Tuning a minibinder against a Vibrio ferredoxin domain

The starting design is a 64-residue minibinder that lays two helices and their connecting loop against a 2Fe-2S ferredoxin-type domain-containing protein from Vibrio. All structures and binding outcomes here are computed from models, not measured.

Target sequence: MTVELVVNNKTNMVTKGESISDKAHSIEGAEFSCLKGKCGRCLVEVINGELGHLSNSELEFLKLMGLATDGKYRLLCQGIAKSNAVVRKF

Starting binder: SKDVKKDKRLVKRIVKKRIKKMKKKGFSPEELKDNRLLAIRAAGKEHPELAEAAAQVEQEEQQQ

Modelled complex:
Amino acid sequence: MTVELVVNNKTNMVTKGESISDKAHSIEGAEFSCLKGKCGRCLVEVINGELGHLSNSELEFLKLMGLATDGKYRLLCQGIAKSNAVVRKF
Amino acid sequence: SKDVKKDKRLVKRIVKKRIKKMKKKGFSPEELKDNRLLAIRAAGKEHPELAEAAAQVEQEEQQQ
Repeated sequence: MTVELVVNNKTNMVTKGESISDKAHSIEGAEFSCLKGKCGRCLVEVINGELGHLSNSELEFLKLMGLATDGKYRLLCQGIAKSNAVVRKF
Repeated sequence: SKDVKKDKRLVKRIVKKRIKKMKKKGFSPEELKDNRLLAIRAAGKEHPELAEAAAQVEQEEQQQ
């Protein structure tokens, strides 16, 4: 079963429940680097939907940046594809 | 205006403090360079009163 992940108006199909880091090489519209929630390369704003639980490393990064930790901003590589989501590159 | 100049100095101070913390956490020089622009944007989003100043700081740093 697949869900849609839209990144900067580019639609990507991902297996429901799959870690986005496992599909990083095929995700159009996003940039990835560390895939470990330690850098900001994959930082996005969540426009619609949600990407599951925030990891501890992701929370640390967002706090260092002074950004909200309620899911409005995510490190895309730490996300889980649970339902359709729309994100925009930060 | 004078208010924008004061606000730009505050944005730069916030960012400098954040970059210093990232250095202590072992971020590479290349990561710090990329994260500086993100930190400028974040200051404007977290502090709406600084949004105009943050945008100007970002534009100026991208032109360097």

The binder's first helix and loop rest on a target helix bearing Glu60, Phe61, Leu64 and Met65. Its second helix runs from target Arg41 across to the target's last residue, Phe90.

The first mutant is R41K, in the second helix, where binder Arg41 lies against target Phe90 and hydrogen-bonds to its backbone. Its predicted binding roughly parallels that of the starting design, which remains the current lead. Lysine keeps both contacts, suggesting that either long, positive side chain serves.

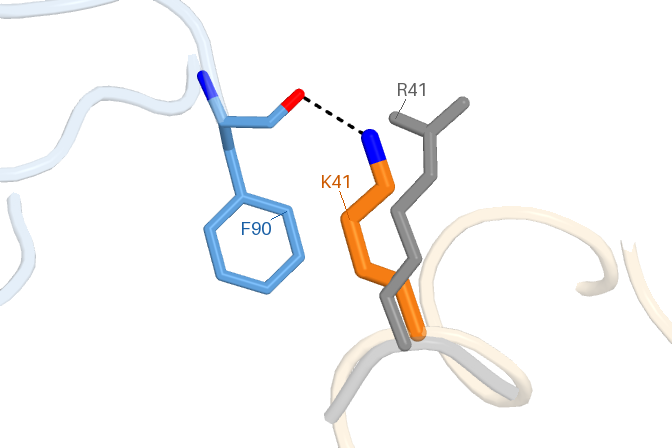
R41K beside target Phe90, with the old side chain in gray, the new one in orange and the target in blue. These views use one predicted model apiece and draw its polar contacts as dashes; some don't hold up in repeat predictions, and the text doesn't count them.

A42F changes a second-helix alanine nestled against target Met65 and Leu67. With it, predicted affinity falls. The ring touches target Leu67 and Phe90 but not Met65, and binder Arg41 loses its hydrogen bond, perhaps through crowding.

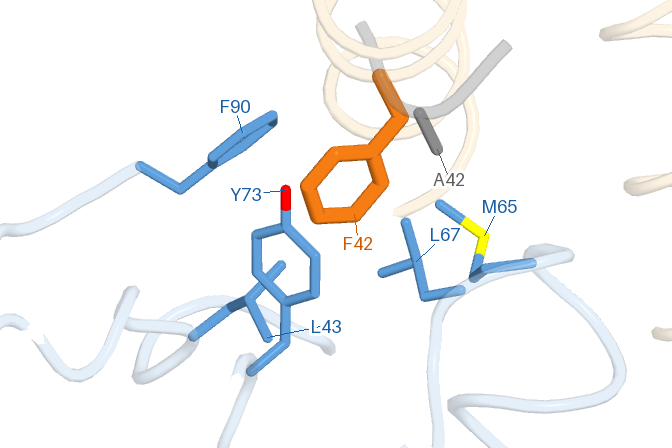
A42F among target Leu43, Met65, Leu67, Tyr73 and Phe90.

R18L, K21D and K45R come together. On the binder's first helix, Arg18 hydrogen-bonds to the backbone of target Leu64 and Met65, and Lys21 touches that leucine; on its second, Lys45 meets target Tyr73 and Phe90. The set is predicted to be detrimental. The new arginine forms a salt bridge with target Glu45, but the leucine cannot make the old hydrogen bonds and the aspartate hardly reaches the target. Those losses may outweigh the gain.

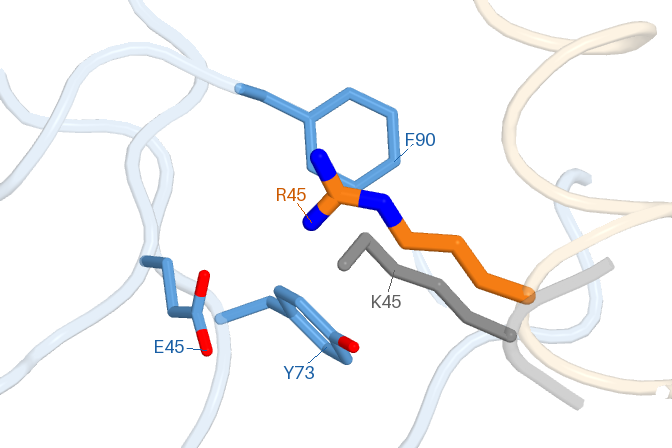
K45R with target Glu45, Tyr73 and Phe90.

D34E lengthens a second-helix aspartate that forms a salt bridge with target Arg41. Modelled binding about matches the current lead, so the replacement is dropped. Glutamate adds some packing, but the preserved charge pair is probably what counts.

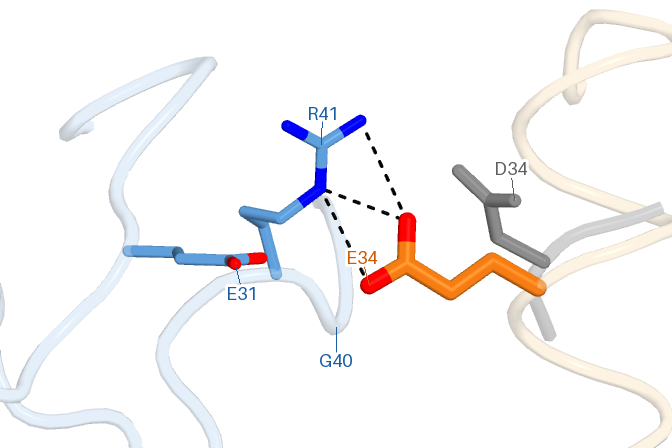
D34E near target Glu31, Gly40 and Arg41.

A42E returns to the alanine beside target Met65 and Leu67. Computed affinity falls. Like phenylalanine, glutamate trades target Met65 for Phe90, and here binder Lys45 leaves target Tyr73. That such different side chains both hurt suggests a size limit.

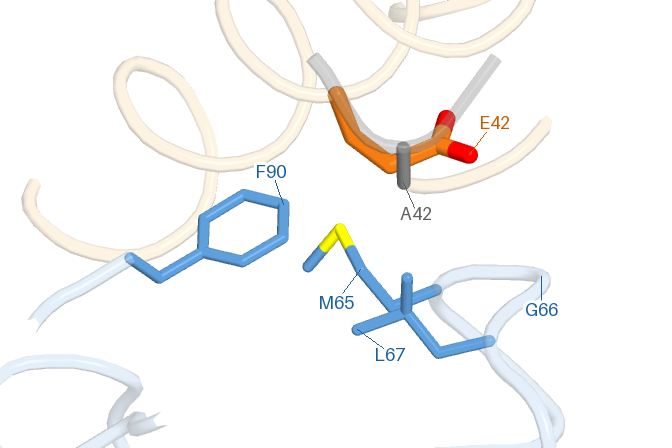
A42E with target Met65, Gly66, Leu67 and Phe90.

F27Y adds a hydroxyl to the binder's loop phenylalanine, which contacts target Lys38, Phe61 and Leu64. The replacement is predicted to be beneficial, and this mutant becomes the current lead. Tyrosine gives up target Phe61 but keeps the other contacts and hydrogen-bonds to the Lys38 backbone. Binder Asn35 also bonds to the backbone of target Cys39, and binder Lys45 pairs with target Glu45. A ring with a polar tip seems to suit this partly polar spot.

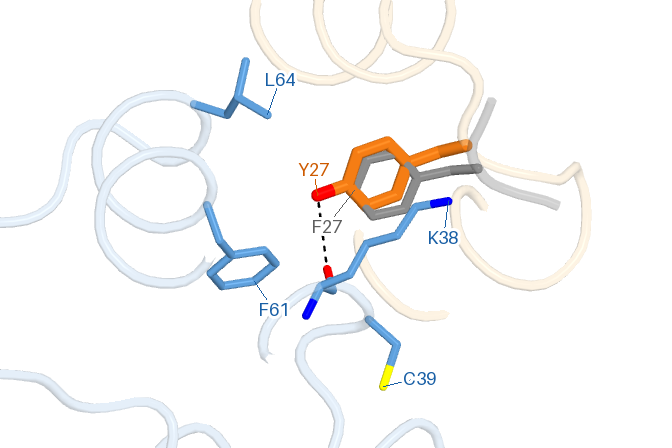
F27Y with target Lys38, Cys39, Phe61 and Leu64.

Y27A, A42M and E46L replace that tyrosine and two second-helix residues now touching target Leu67, of which Glu46 also hydrogen-bonds to target Tyr73. In prediction, the mutant falls far short of the current lead. The model cannot place it reliably on the target, so there are no contacts to explain the loss.

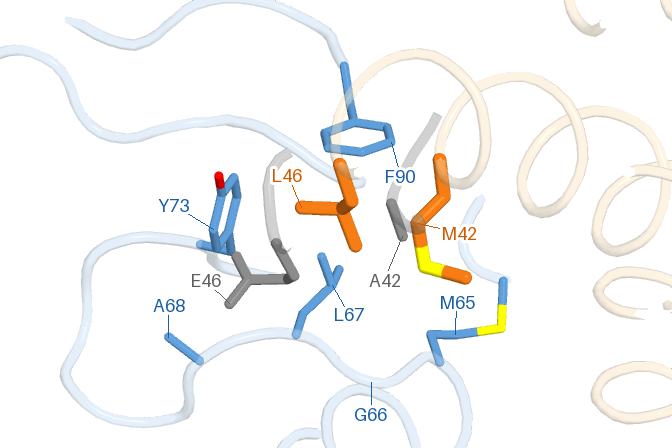
A42M and E46L near target Met65, Leu67, Tyr73 and Phe90.

E31F alters a second-helix glutamate that only grazes target Lys38 and Cys39. Expected affinity drops. The ring merely brushes target Lys38 and Phe61, while binder Asn35 loses its bond to target Cys39. The added hydrophobic surface apparently finds little to settle against.

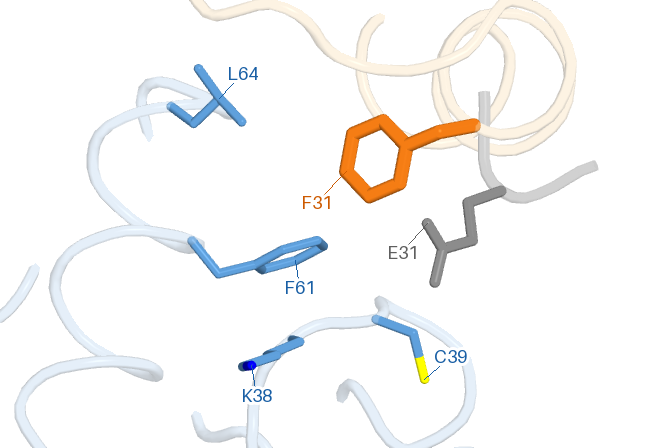
E31F near target Lys38, Cys39, Phe61 and Leu64.

D3K, Y27F and E46Q change a loop aspartate with no lasting target contact, plus the side chains bonded to target Lys38 and Tyr73. The combination is detrimental to modelled binding. Both hydrogen bonds vanish, as does the salt bridge to target Glu45; the phenylalanine rests on target Lys38 and Phe61, the glutamine on Gly66. The lost polar contacts are a plausible cause, though no single replacement can be blamed.

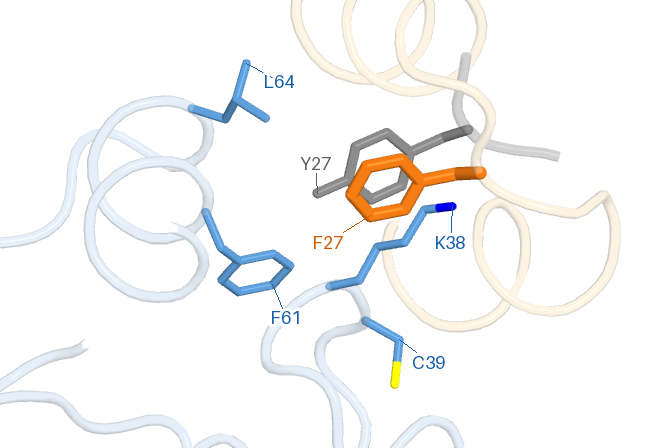
Y27F with target Lys38, Cys39, Phe61 and Leu64.

D34E, A43V and H47D change the aspartate paired with target Arg41, along with a second-helix alanine and a loop histidine that make no consistent target contact. The mutant is predicted to outperform the current lead, and all three replacements carry forward. Binder Glu34 keeps the salt bridge and packs against the arginine, despite approaching the like charge of target Glu31. The other two still have no stable partner. D34E alone was neutral earlier, and the contacts do not explain this gain.

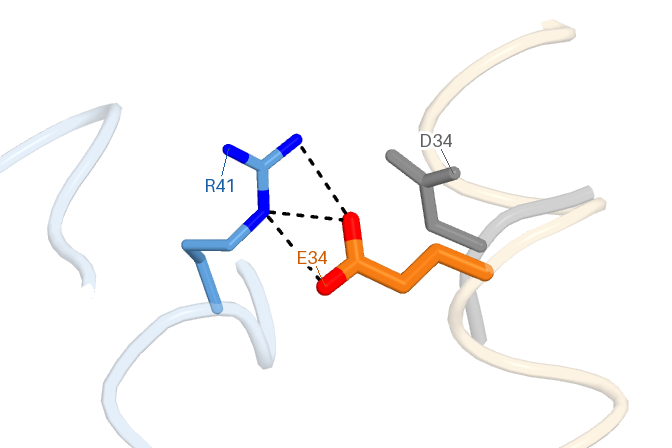
D34E beside target Arg41.

E31Y replaces binder Glu31, which now rests on target Cys39. Predicted affinity rises, making this the current lead. Tyrosine packs against target Ser33 and Cys39 and hydrogen-bonds to the serine, while binder Tyr27 switches its hydrogen bond from target Lys38 to Glu60. The hydroxyl may supply an anchor that phenylalanine lacked, although that ring was tried on an earlier lead.

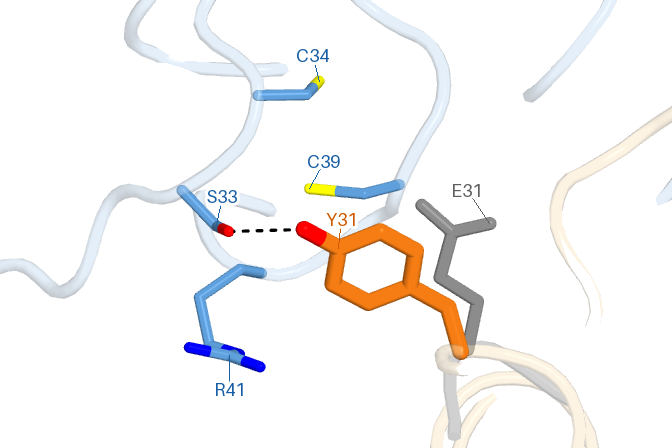
E31Y with target Ser33, Cys34, Cys39 and Arg41.

M22T swaps a first-helix methionine that spans target Phe61, Leu64 and Met65. For computed binding, it is strongly detrimental. Threonine scarcely reaches that patch, and binder Leu38 loses touch with target Met65. The shorter side chain probably leaves a gap.

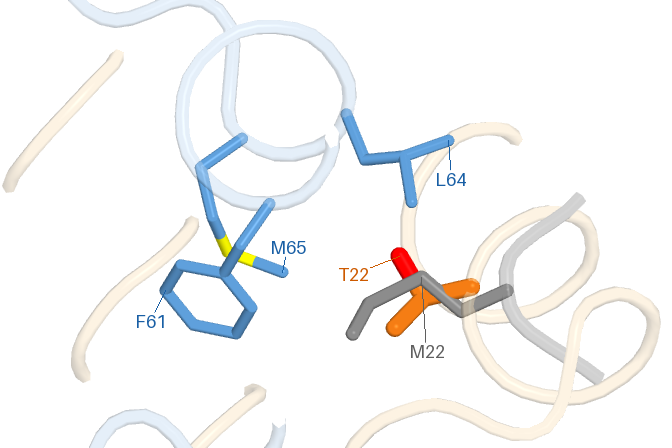
M22T facing target Phe61, Leu64 and Met65.

R41M replaces the binder arginine bonded to the backbone of target Phe90. The mutant is expected to underperform the current lead. Methionine keeps the packing but loses the hydrogen bond. Since lysine was tolerated, a positive donor seems useful here, where the target chain ends.

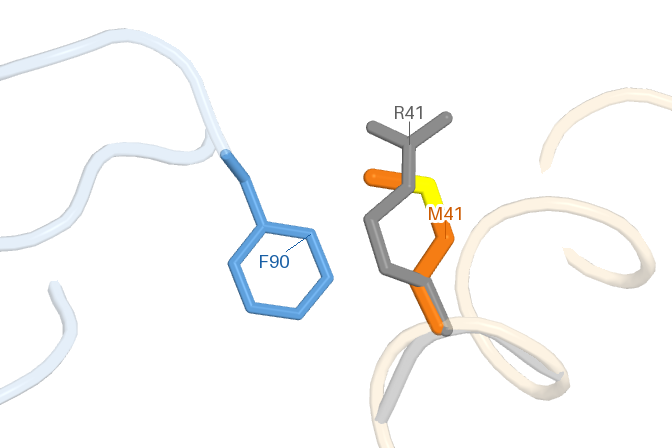
R41M beside target Phe90.

R18L, S28G and Y31Q alter the arginine bonded to the backbone of target Met65, a loop serine with no regular target contact, and the tyrosine on target Ser33 and Cys39. Modelled affinity falls sharply. Leucine only skims the target helix, glutamine retains just the cysteine contact, and binder Tyr27 trades its bond to target Glu60 for the Lys38 backbone. Lost anchors on both helices may be responsible, but their effects cannot be separated.

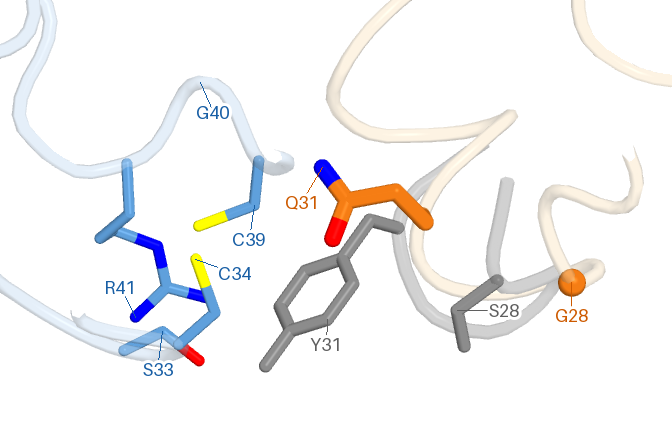
Y31Q and S28G with target Ser33, Cys34, Cys39 and Arg41.

Y27F, now alone, changes the tyrosine that touches target Lys38 and Leu64 and hydrogen-bonds to Glu60. It is predicted to be highly detrimental. Phenylalanine lies against target Lys38, Phe61 and Leu64 but no longer engages Glu60, and binder Lys25 slips off target Leu64. The hydroxyl appears to matter a great deal.

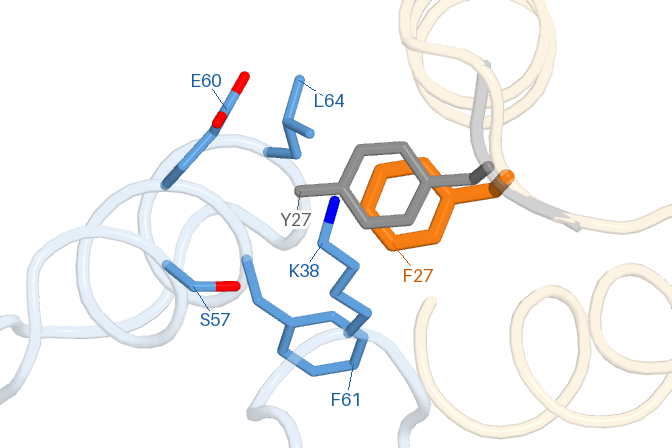
Y27F with target Lys38, Glu60, Phe61 and Leu64.

M22K revisits the methionine over target Phe61, Leu64 and Met65. Its computed binding trails the current lead by a wide margin. Lysine keeps only the leucine contact and reaches to the backbone of target Lys38, while binder Tyr27 loses its bond to target Glu60. Taken with threonine, this suggests the position needs both length and a nonpolar tip.

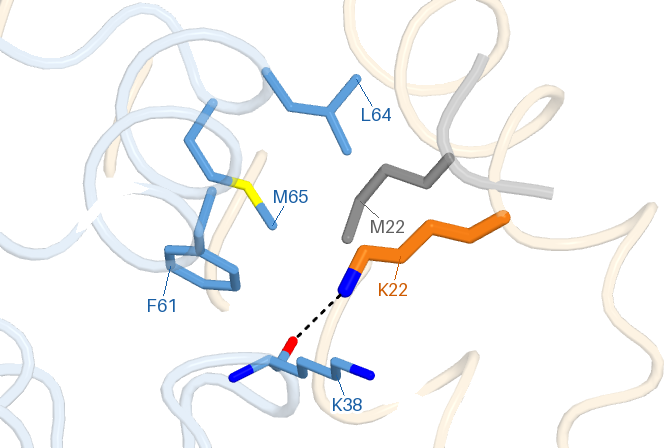
M22K with target Lys38, Phe61, Leu64 and Met65.

K45L replaces the lysine that pairs with target Glu45 and lies along Tyr73 and Phe90. Predicted affinity drops steeply. Leucine holds on to target Phe90 alone. Lysine likely does two jobs, with its carbon chain against the rings and its charge on the glutamate.

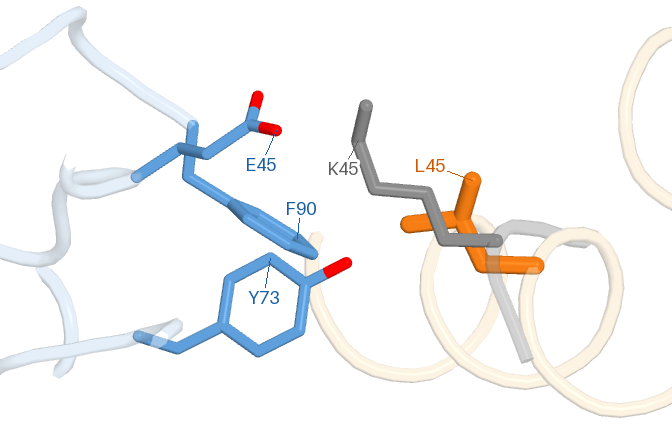
K45L with target Glu45, Tyr73 and Phe90.

L38F changes a second-helix leucine seated among target Gly40, Leu43, Met65 and Phe90. For modelled binding, it is severely detrimental. The ring keeps all but the glycine contact, while binder Glu34 stops packing against target Arg41 and nears the negative target Glu31. Extra bulk may shift the helix.

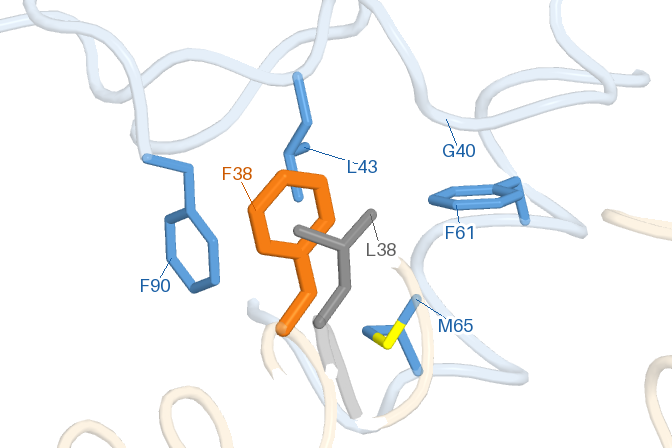
L38F among target Gly40, Leu43, Met65 and Phe90.

N35T replaces a second-helix asparagine lying against target Phe61 and Met65. The mutant is predicted to bind much more weakly than the current lead. Threonine makes only glancing contact with target Cys39 and Met65, and binder Leu38 loses target Leu43 and Met65. Branching so near the backbone may disturb the neighboring packing.

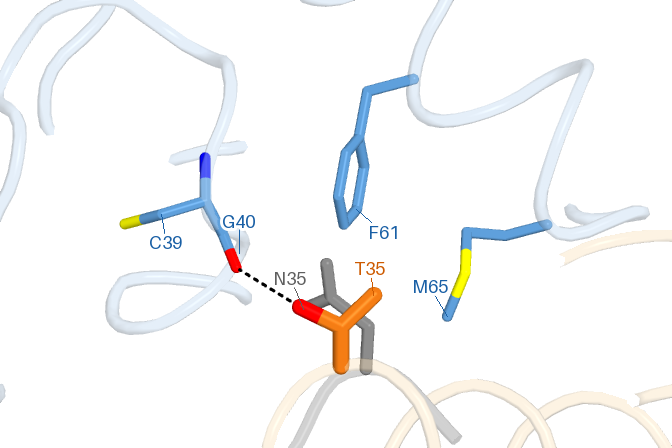
N35T with target Cys39, Gly40, Phe61 and Met65.

The best design overall carries F27Y, E31Y, D34E, A43V and H47D, and its predicted binding is far better than that of the start.

Final binder: SKDVKKDKRLVKRIVKKRIKKMKKKGYSPEYLKENRLLAIRAVGKEDPELAEAAAQVEQEEQQQ

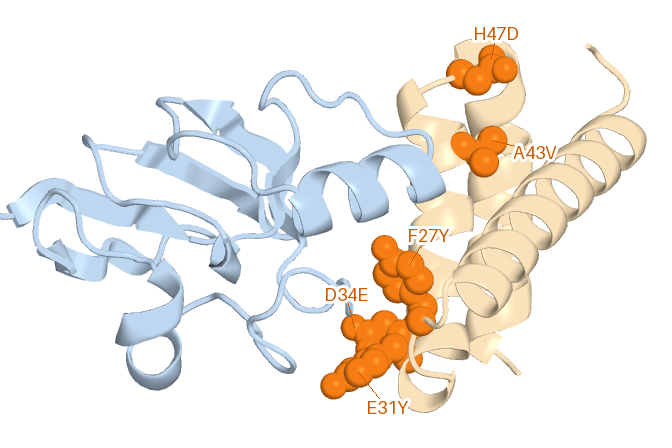
The final complex, with the target in pale blue, the binder in pale orange and the side chains changed from the start as orange spheres.

Against this target, the predictions favor a closely fitted, mostly nonpolar center. Binder Met22 and Asn35 cover the patch around target Phe61 and Met65, binder Leu38 sits between target Leu43, Met65 and Phe90, and a small Ala42 on the binder meets target Leu67.

Around that center, they favor side chains that both pack and make a polar bond: tyrosines at binder positions 27 and 31 for target Glu60 and Ser33, an acid at 34 for target Arg41, arginine or lysine at 41 for the target's Phe90 backbone, and lysine at 45 for target Glu45. Binder Arg18 and Glu46 look worth keeping too, though they were only changed alongside other residues. On the binder, the predictions argue against short or charged residues at 22, threonine at 35, added bulk at 38 or 42, and trading those polar tips for purely hydrophobic side chains.